# Redesigning a minibinder for a DUF924 domain-containing protein, one step at a time

The target is a DUF924 domain-containing protein from Alphaproteobacteria.

Target sequence: MKEKTLSAVLAFWFDELEPKHWFVKDSRVDEAIRARFGALYEAMSASGSNHSEQSLETLARIIVLDQFPRNMFRETKQAFSTDELALQIAGSGIAVGQDKGLLPSQQAFFYMPYMHSEEAQDQARSVALFAAPGLEGNYDFAIKHKAIIDRFGRYPHRNAVLGRKSTEEELHFMQKPGSAF

Starting binder, a 68-residue minibinder: MIDWDELYEAYVETQPEEKVRKFVEKGEEYLEEFRAEMREEGREATEEDIDAAAQDYFFLVLLYDRNA

Here is the predicted structure of the unmutated complex.
Amino acid sequence: MKEKTLSAVLAFWFDELEPKHWFVKDSRVDEAIRARFGALYEAMSASGSNHSEQSLETLARIIVLDQFPRNMFRETKQAFSTDELALQIAGSGIAVGQDKGLLPSQQAFFYMPYMHSEEAQDQARSVALFAAPGLEGNYDFAIKHKAIIDRFGRYPHRNAVLGRKSTEEELHFMQKPGSAF
Amino acid sequence: MIDWDELYEAYVETQPEEKVRKFVEKGEEYLEEFRAEMREEGREATEEDIDAAAQDYFFLVLLYDRNA
């Protein structure tokens, strides 16, 4: 049952979606995720970090915890609430080699939690992981993400939903003309 | 592999017209600030510089939309 559900996550993400759906907002994708996988997300977020010896199950768990909240909870702090759990699962999987032998597109999402971290050491790890062969396009993303954390120590675009006051420089970075205080 | 041109076309074709209009307007402002910053450093922006800056701007737009 649970293994069949995790296989459905992978089929959805890699076979039903096109790459543009991973990056460009589509409310129909958001609705599909909420309807089909909302209950799975809630159960998985409540159970915490579980070890799986199956690389594809670990990948599916990372996608559910790292990617699906970003579709389901846009413009809220809940979009980030399971980032640390996804990162922990990714780190444990990498430590035992579960990322080895995955396709480049699968590896990209296996490593994605590192790209989402506001910790400098995780961003350094992200750039190193995305340097792997076949990840050249995602490496560019990793470099751009790291540059933001290097500059500000955090993602300024998260400030509003997290109740953090943006600095004048952060507001300028976010392209807010009203930054003239 | 990420294809920036395909993502740009998908964004323009699928997002609400007003959102796309604002994206273009703010992108032009971003690029003009970029040119001004380079002039302050004693440099003129090349076409390659402008293309890279435009890609950085679009990356930020996608980042906002994704909540990454």

All structures and binding outcomes here are computed, not measured.

## Q15R and L62Y

What happens if the binder's loop residue Gln15 becomes arginine while Leu62, in helix 3, becomes tyrosine? The pair is predicted to bind worse than the starting design, which remains the parent. Gln15 packs against the target's Val24 and hydrogen-bonds to the backbone of Lys25; Arg15 keeps only loose contact with both. Tyr62 does gain packing on the target's Phe23 and Phe141, but Ile2, Tyr11 and Leu63 each lose a contact. One plausible cost is arginine's positive charge beside Lys25.

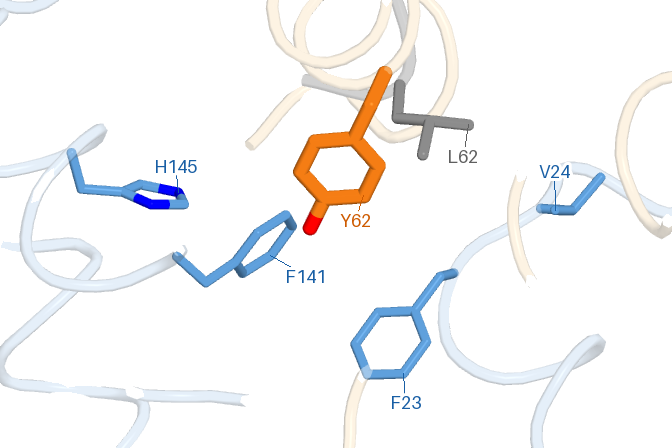
L62Y, with the old side chain in gray, the new one in orange and the target's Phe23, Val24, Phe141 and His145 in blue. In every panel, a dashed line is a polar contact in that particular model; the description keeps to bonds found in a majority of the models.

## W4Y, Y57F and Y64F

Can three aromatic residues be exchanged for other aromatics, Trp4 in helix 1 for tyrosine, and Tyr57 and Tyr64 in helix 3 for phenylalanine? By the model, this version is more likely to bind, so all three substitutions carry forward into a new parent. Tyr4 gives up packing on the target's Lys144 but keeps Phe141 and gains a hydrogen bond to Asp140. Phe57 now packs on Pro177. Phe64 loses a hydrogen bond to the backbone of Met174, yet adds Phe173 and Pro177 to its packing on His157 and Met174. The less polar ring probably suits that greasy patch, though the three changes are not separated.

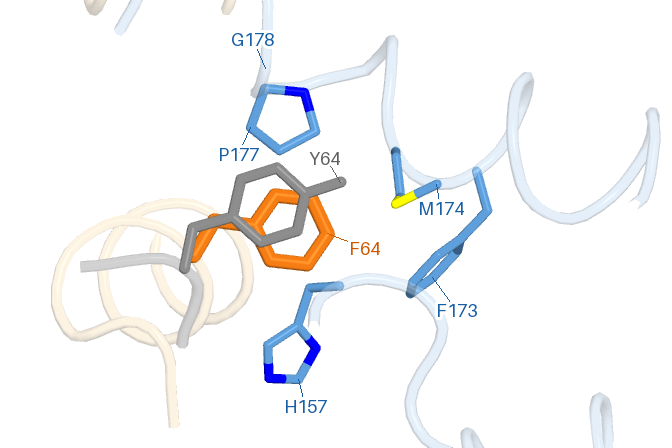
Y64F beside the target's His157, Phe173, Met174, Pro177 and Gly178.

## L7F, K26Q and Y30H

Does a larger ring at helix 1's Leu7 help, alongside glutamine for Lys26 and histidine for Tyr30 in helix 2? The combination is computed to be strongly unfavorable, and the parent stands. Phe7 widens its contact from the target's Phe23 to Pro19, Lys20 and Val24 as well. Gln26 gains hydrogen bonds to the backbone of Ser179 and Ala180. Only His30 loses out, dropping Tyr30's packing on Lys176. The contacts mostly grow, so they don't explain the size of the drop.

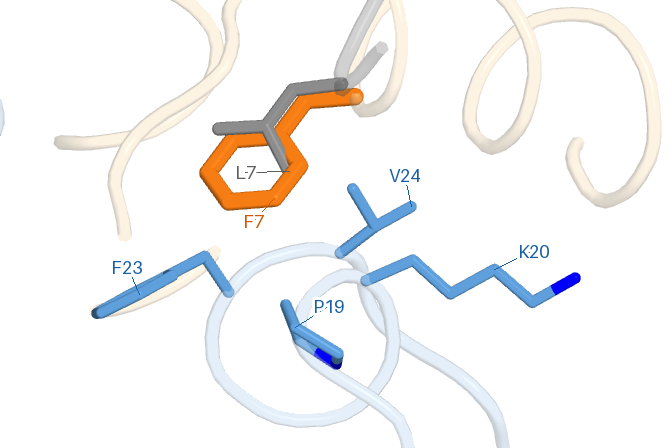
L7F beside the target's Pro19, Lys20, Phe23 and Val24.

## Y30Q and R66E

What if Tyr30 becomes glutamine and the charge at Arg66, in helix 3, is reversed to glutamate? The model sees practically no difference, and the parent is kept. Gln30 has only a loose hold on the target's Lys176. Arg66 sits near the like-charged Arg74, whereas Glu66 forms salt bridges with Arg70 and Arg158, hydrogen-bonds to His157 and packs on Phe80. A negative charge plausibly suits this arginine-rich corner, even though no overall gain is predicted.

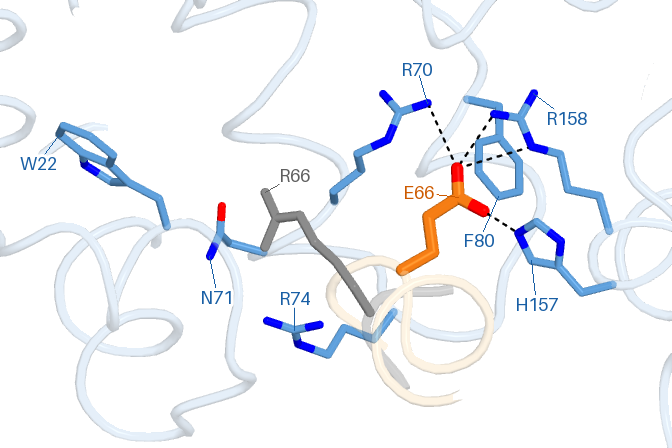
R66E among the target's Trp22, Arg70, Asn71, Arg74, Phe80, His157 and Arg158.

## M1I, F57I and L63F

How do three swaps between nonpolar residues fare: isoleucine for Met1 and for Phe57, and phenylalanine for Leu63? This trio is predicted to bind much worse, so none of it is kept. Ile1 loses the target's Ala108 and Met112 is not involved; it still packs on Trp22 and Phe23, and its backbone gains a hydrogen bond to Asn138. Ile57 stays on Pro177. Phe63 keeps His145 and His157 and adds Ile148 and Tyr155. Phe64 does lose Met174, but nothing in the contacts accounts for so large a fall.

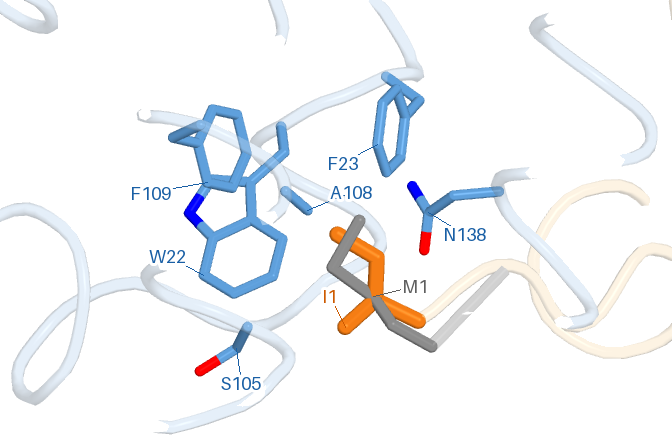
M1I beside the target's Trp22, Phe23, Ser105, Ala108, Phe109 and Asn138.

## L7I and F64R

Could isoleucine replace Leu7 while arginine replaces Phe64? This version is less likely to bind, by the model, and the parent holds. Ile7 packs on the target's Phe23 just as leucine does. Arg64 trades packing on His157, Phe173, Met174 and Pro177 for one hydrogen bond to the backbone of Met174. A charged side chain is probably a poor match for this largely nonpolar patch.

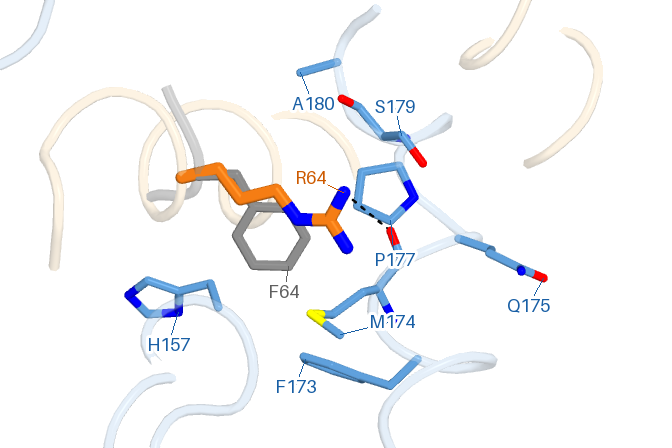
F64R near the target's His157, Phe173, Met174, Gln175, Pro177, Ser179 and Ala180.

## K19M, Y30D and A68Y

What do methionine at Lys19, aspartate at Tyr30 and tyrosine at Ala68, near the chain's end, do together? They are computed to be very unfavorable, and the parent is unchanged. Met19 still packs on the target's Phe181. Asp30 moves from Lys176 to Pro177. At position 68, the binder's backbone loses its hydrogen bond to Arg158, and the new ring finds only loose contacts, among them Phe80 and His157. That lost bond may contribute, but the step cannot isolate it.

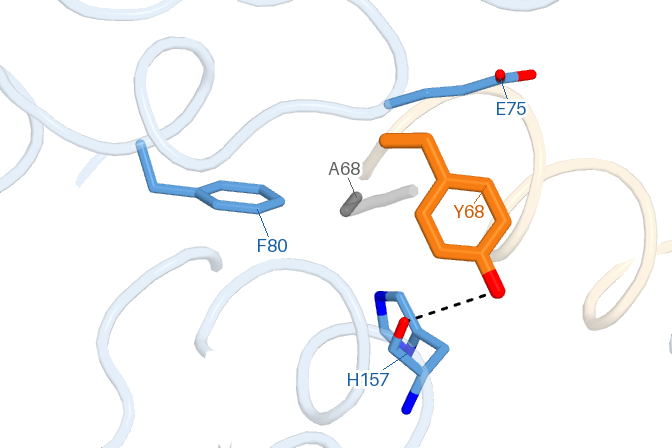
A68Y near the target's Glu75, Phe80 and His157, with the old binder laid onto the new pose.

## F23L, L62M and N67H

Do modest changes at the edge matter: leucine for the binder's Phe23, methionine for Leu62 and histidine for Asn67? The model expects weaker binding, and the parent survives. The binder's Phe23 touches the target's Ala180 only lightly, and Leu23 has no steady contact. Met62 gains packing on the target's Phe141. His67 stays loosely near Phe80 and His157 but leaves Arg74, Glu75 and Thr76. These shifts are too small to explain the result.

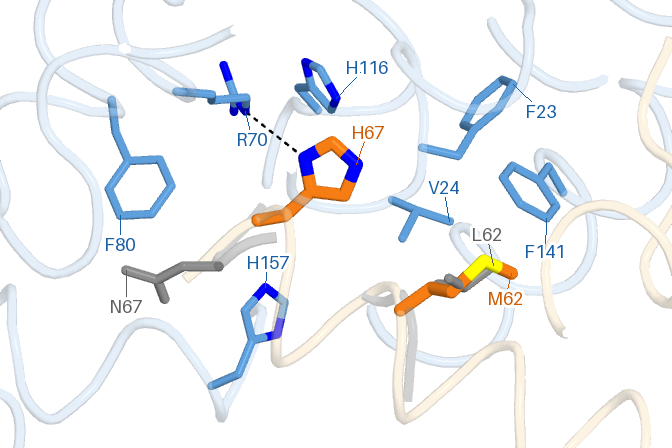
N67H and L62M, with the target's Phe23, Val24, Arg70, Phe80, His116, Phe141 and His157.

## I2Q, Y4E and L63I

Will the interface accept glutamine at Ile2 and glutamate at Tyr4, with isoleucine at Leu63? Binding is predicted to be far worse, so the parent keeps its place. Ile2 packs on the target's Phe23, Gly137, Asn138 and Phe141; Gln2 retains only a faint contact with Gly137. Glu4 loses both the hydrogen bond to Asp140 and the packing on Phe141. Ile63 gives up His157 and picks up Lys144, while Leu7 and Phe59 also lose contacts. A likely factor is the placing of polar or charged groups where nonpolar packing had been.

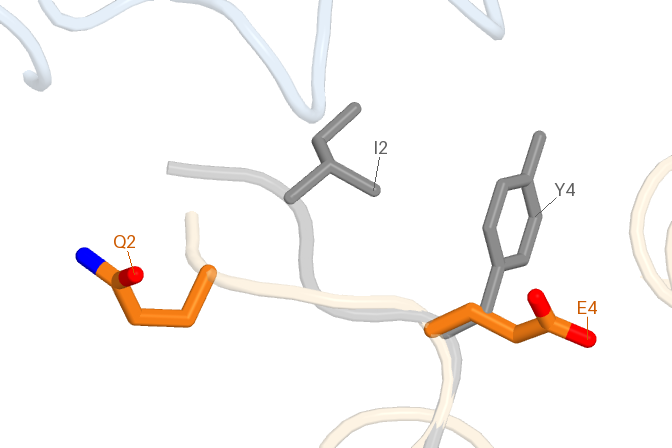
I2Q and Y4E, with the old binder laid onto the new pose and no target residue close enough to be drawn.

## Y30F, L63Y and F64M

What if Tyr30 loses its hydroxyl as phenylalanine, Leu63 becomes tyrosine and Phe64 becomes methionine? The set is computed to be unfavorable, and the parent remains. Phe30 keeps only a light touch on the target's Lys176. Tyr63 leaves His145 but gains Ile148, Tyr155 and a hydrogen bond to His157. Met64 holds His157 and Pro177 while losing Phe173 and Met174. With gains and losses so mixed, the contacts don't settle the cause.

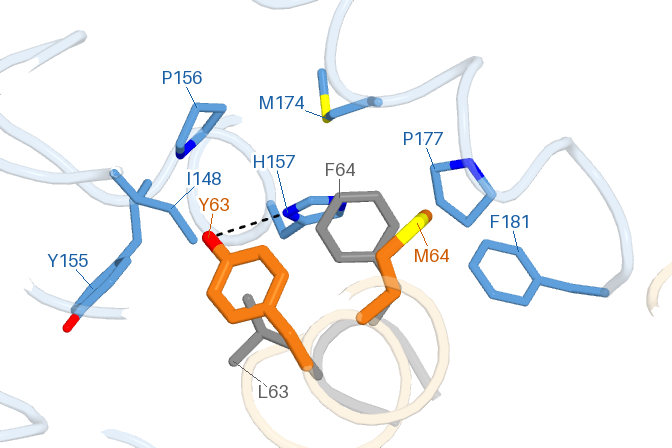
F64M and L63Y near the target's Ile148, Tyr155, Pro156, His157, Met174, Pro177 and Phe181.

## F23M and F64G

Can Phe64 be cut back to glycine if the binder's Phe23 becomes methionine? The prediction comes out about level with the parent, which is retained. Gly64 keeps little more than a brush with the target's His157, losing Phe173, Met174 and Pro177. Met23, however, packs on Phe181, and Leu7 and Lys26 each gain a contact, while Tyr4 loses Phe141. The new contacts may offset the lost ring.

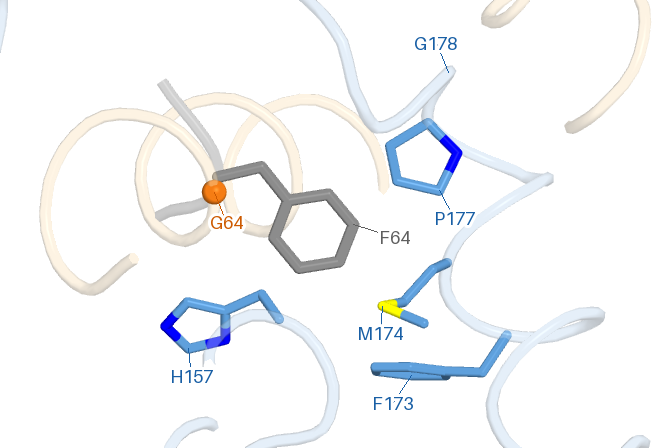
F64G beside the target's His157, Phe173, Met174, Pro177 and Gly178.

## D56Y and D65E

In helix 3, can Asp56 give up its charge for a tyrosine ring while Asp65 lengthens to glutamate? This pair is predicted to bind better, and both substitutions join the parent. Asp56 forms a salt bridge with the target's Lys144; Tyr56 packs on that same lysine instead. Glu65 keeps the negative charge and stays loosely near Lys25 and Arg74. Elsewhere, Glu37 gains a salt bridge with Lys176 and Asn67 packs on Phe80. Lysine's long carbon chain can offer a ring a nonpolar surface, which may help here, but the two changes are not tested apart.

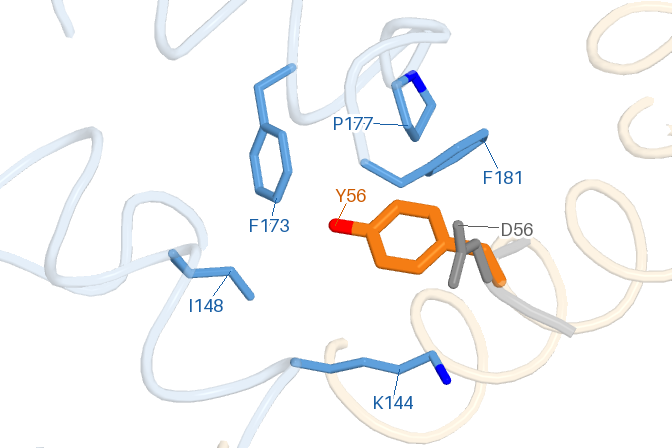
D56Y beside the target's Lys144, Ile148, Phe173, Pro177 and Phe181.

## A53D and R66G

What becomes of the interface when Ala53 turns into aspartate and Arg66 is trimmed to glycine? The model rates this version less likely to bind, so the parent stays. Position 53 has no steady target contact before or after. Arg66 hydrogen-bonds to the backbone of the target's Trp22 and to Gln67 and Asn71, and packs on Arg70; Gly66 has only loose neighbors. Thr14 gains a hydrogen bond to the backbone of Lys25, but Glu37 loses its salt bridge with Lys176. Glycine has no side chain to replace arginine's hydrogen bonds, a probable part of the cost.

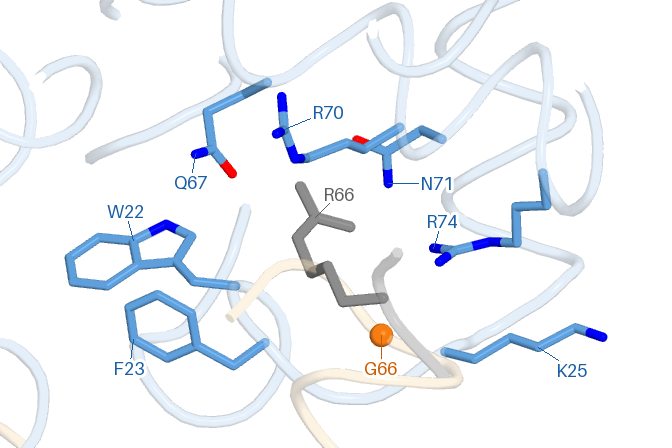
R66G among the target's Trp22, Phe23, Lys25, Gln67, Arg70, Asn71 and Arg74.

## Y4W and F59T

Could tryptophan return at position 4 while Phe59, in helix 3, shrinks to threonine? Together they are predicted to bind far worse, and neither is adopted. Trp4 still packs on the target's Phe141 but lacks the hydrogen bond to Asp140. Phe59 packs on Phe141, Lys144, His145 and Ile148; Thr59 keeps only Phe141. The whole modelled pose shifts, and Ile2 loses Asn138 and Phe141. Threonine is probably too small to fill the phenylalanine's role.

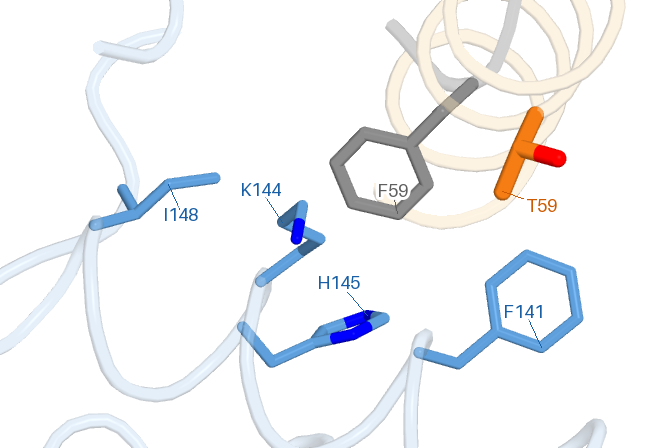
F59T beside the target's Phe141, Lys144, His145 and Ile148.

## I2L and Y56F

How much do fine details count, with leucine for Ile2 and phenylalanine for Tyr56? The pair is computed to be unfavorable, and the parent is left as it was. Leu2 packs on the same four target residues as isoleucine: Phe23, Gly137, Asn138 and Phe141. Phe56 still packs on Lys144. The listed contacts are identical, so they offer no explanation.

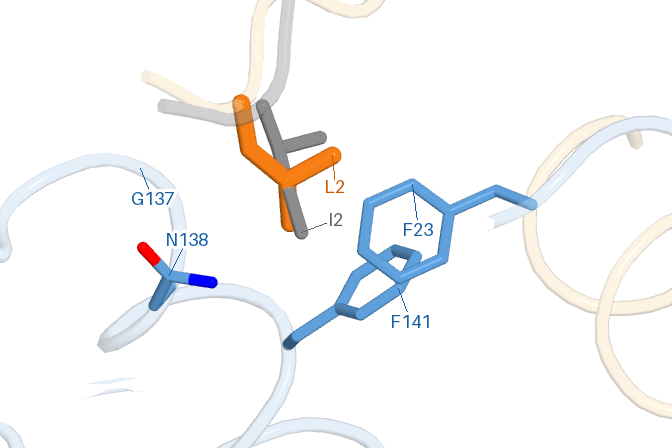
I2L beside the target's Phe23, Gly137, Asn138 and Phe141.

## A10P and R66W

What do proline at Ala10, within helix 1, and tryptophan at Arg66 do? Their combination is predicted to bind much worse, leaving the parent in place. Pro10 still packs on the target's Lys20. Trp66 keeps the hydrogen bond to the backbone of Trp22 and gains Phe23, Met112, His116 and Phe141, but loses Gln67, Asn71 and Arg70. Proline tends to disrupt helices, which could matter here without showing in the contacts.

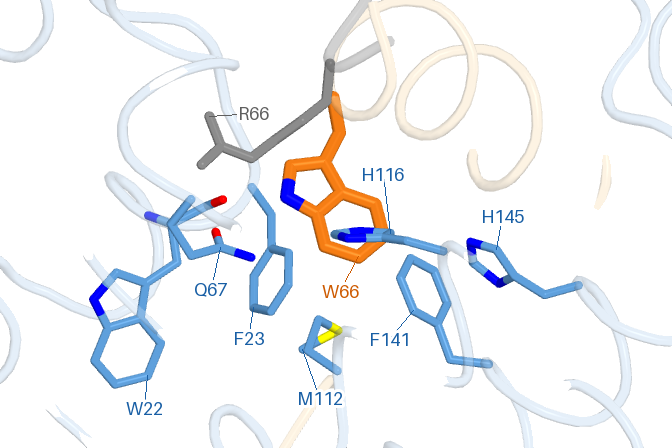
R66W among the target's Trp22, Phe23, Gln67, Met112, His116, Phe141 and His145.

## The best design

The overall best is the parent set by D56Y and D65E. It carries five substitutions, W4Y, D56Y, Y57F, Y64F and D65E, and is predicted to bind far better than the starting design.

Best design: MIDYDELYEAYVETQPEEKVRKFVEKGEEYLEEFRAEMREEGREATEEDIDAAAQYFFFLVLLFERNA

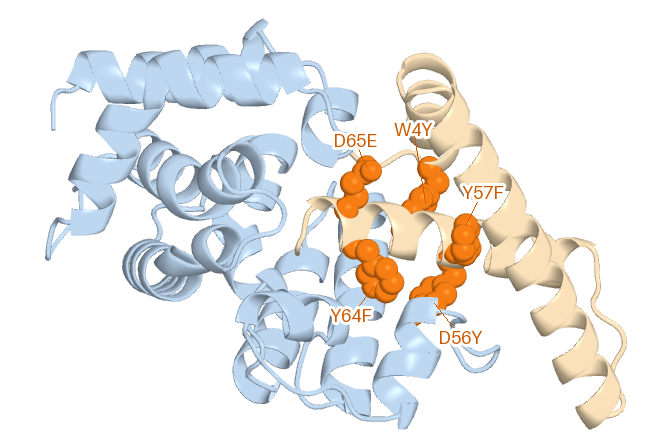
The whole complex, with the target in pale blue, the binder in pale orange and the side chains that differ from the start as orange spheres.

## What this target wants from a binder

The predictions favor a nonpolar core around the target's Phe23 and Phe141. Ile2, Leu7 and Phe59 supply it, and every replacement tried at these positions sits in a losing combination. Tyr4 adds a hydrogen bond to Asp140, and Tyr56 packs on Lys144. Leu63 belongs beside His145 and His157; phenylalanine, isoleucine and tyrosine there all came with worse predictions, though never alone.

At position 64, phenylalanine suits the patch formed by His157, Phe173 and Met174. Yet glycine, paired with F23M, came out level, so that ring may not be essential. Position 66 wants a side chain that can make polar contacts: arginine serves, glutamate looks comparable, and glycine and tryptophan appear only in poorer versions. Gln15 supports the edge through Lys25, as does the backbone of residue 68 through Arg158.

What to avoid, as far as combined changes can show, is polar or charged groups at positions 2 and 4, arginine at 64, a small residue at 59 and proline within helix 1. More contacts alone are no guide: several versions gained them and were still predicted to bind worse.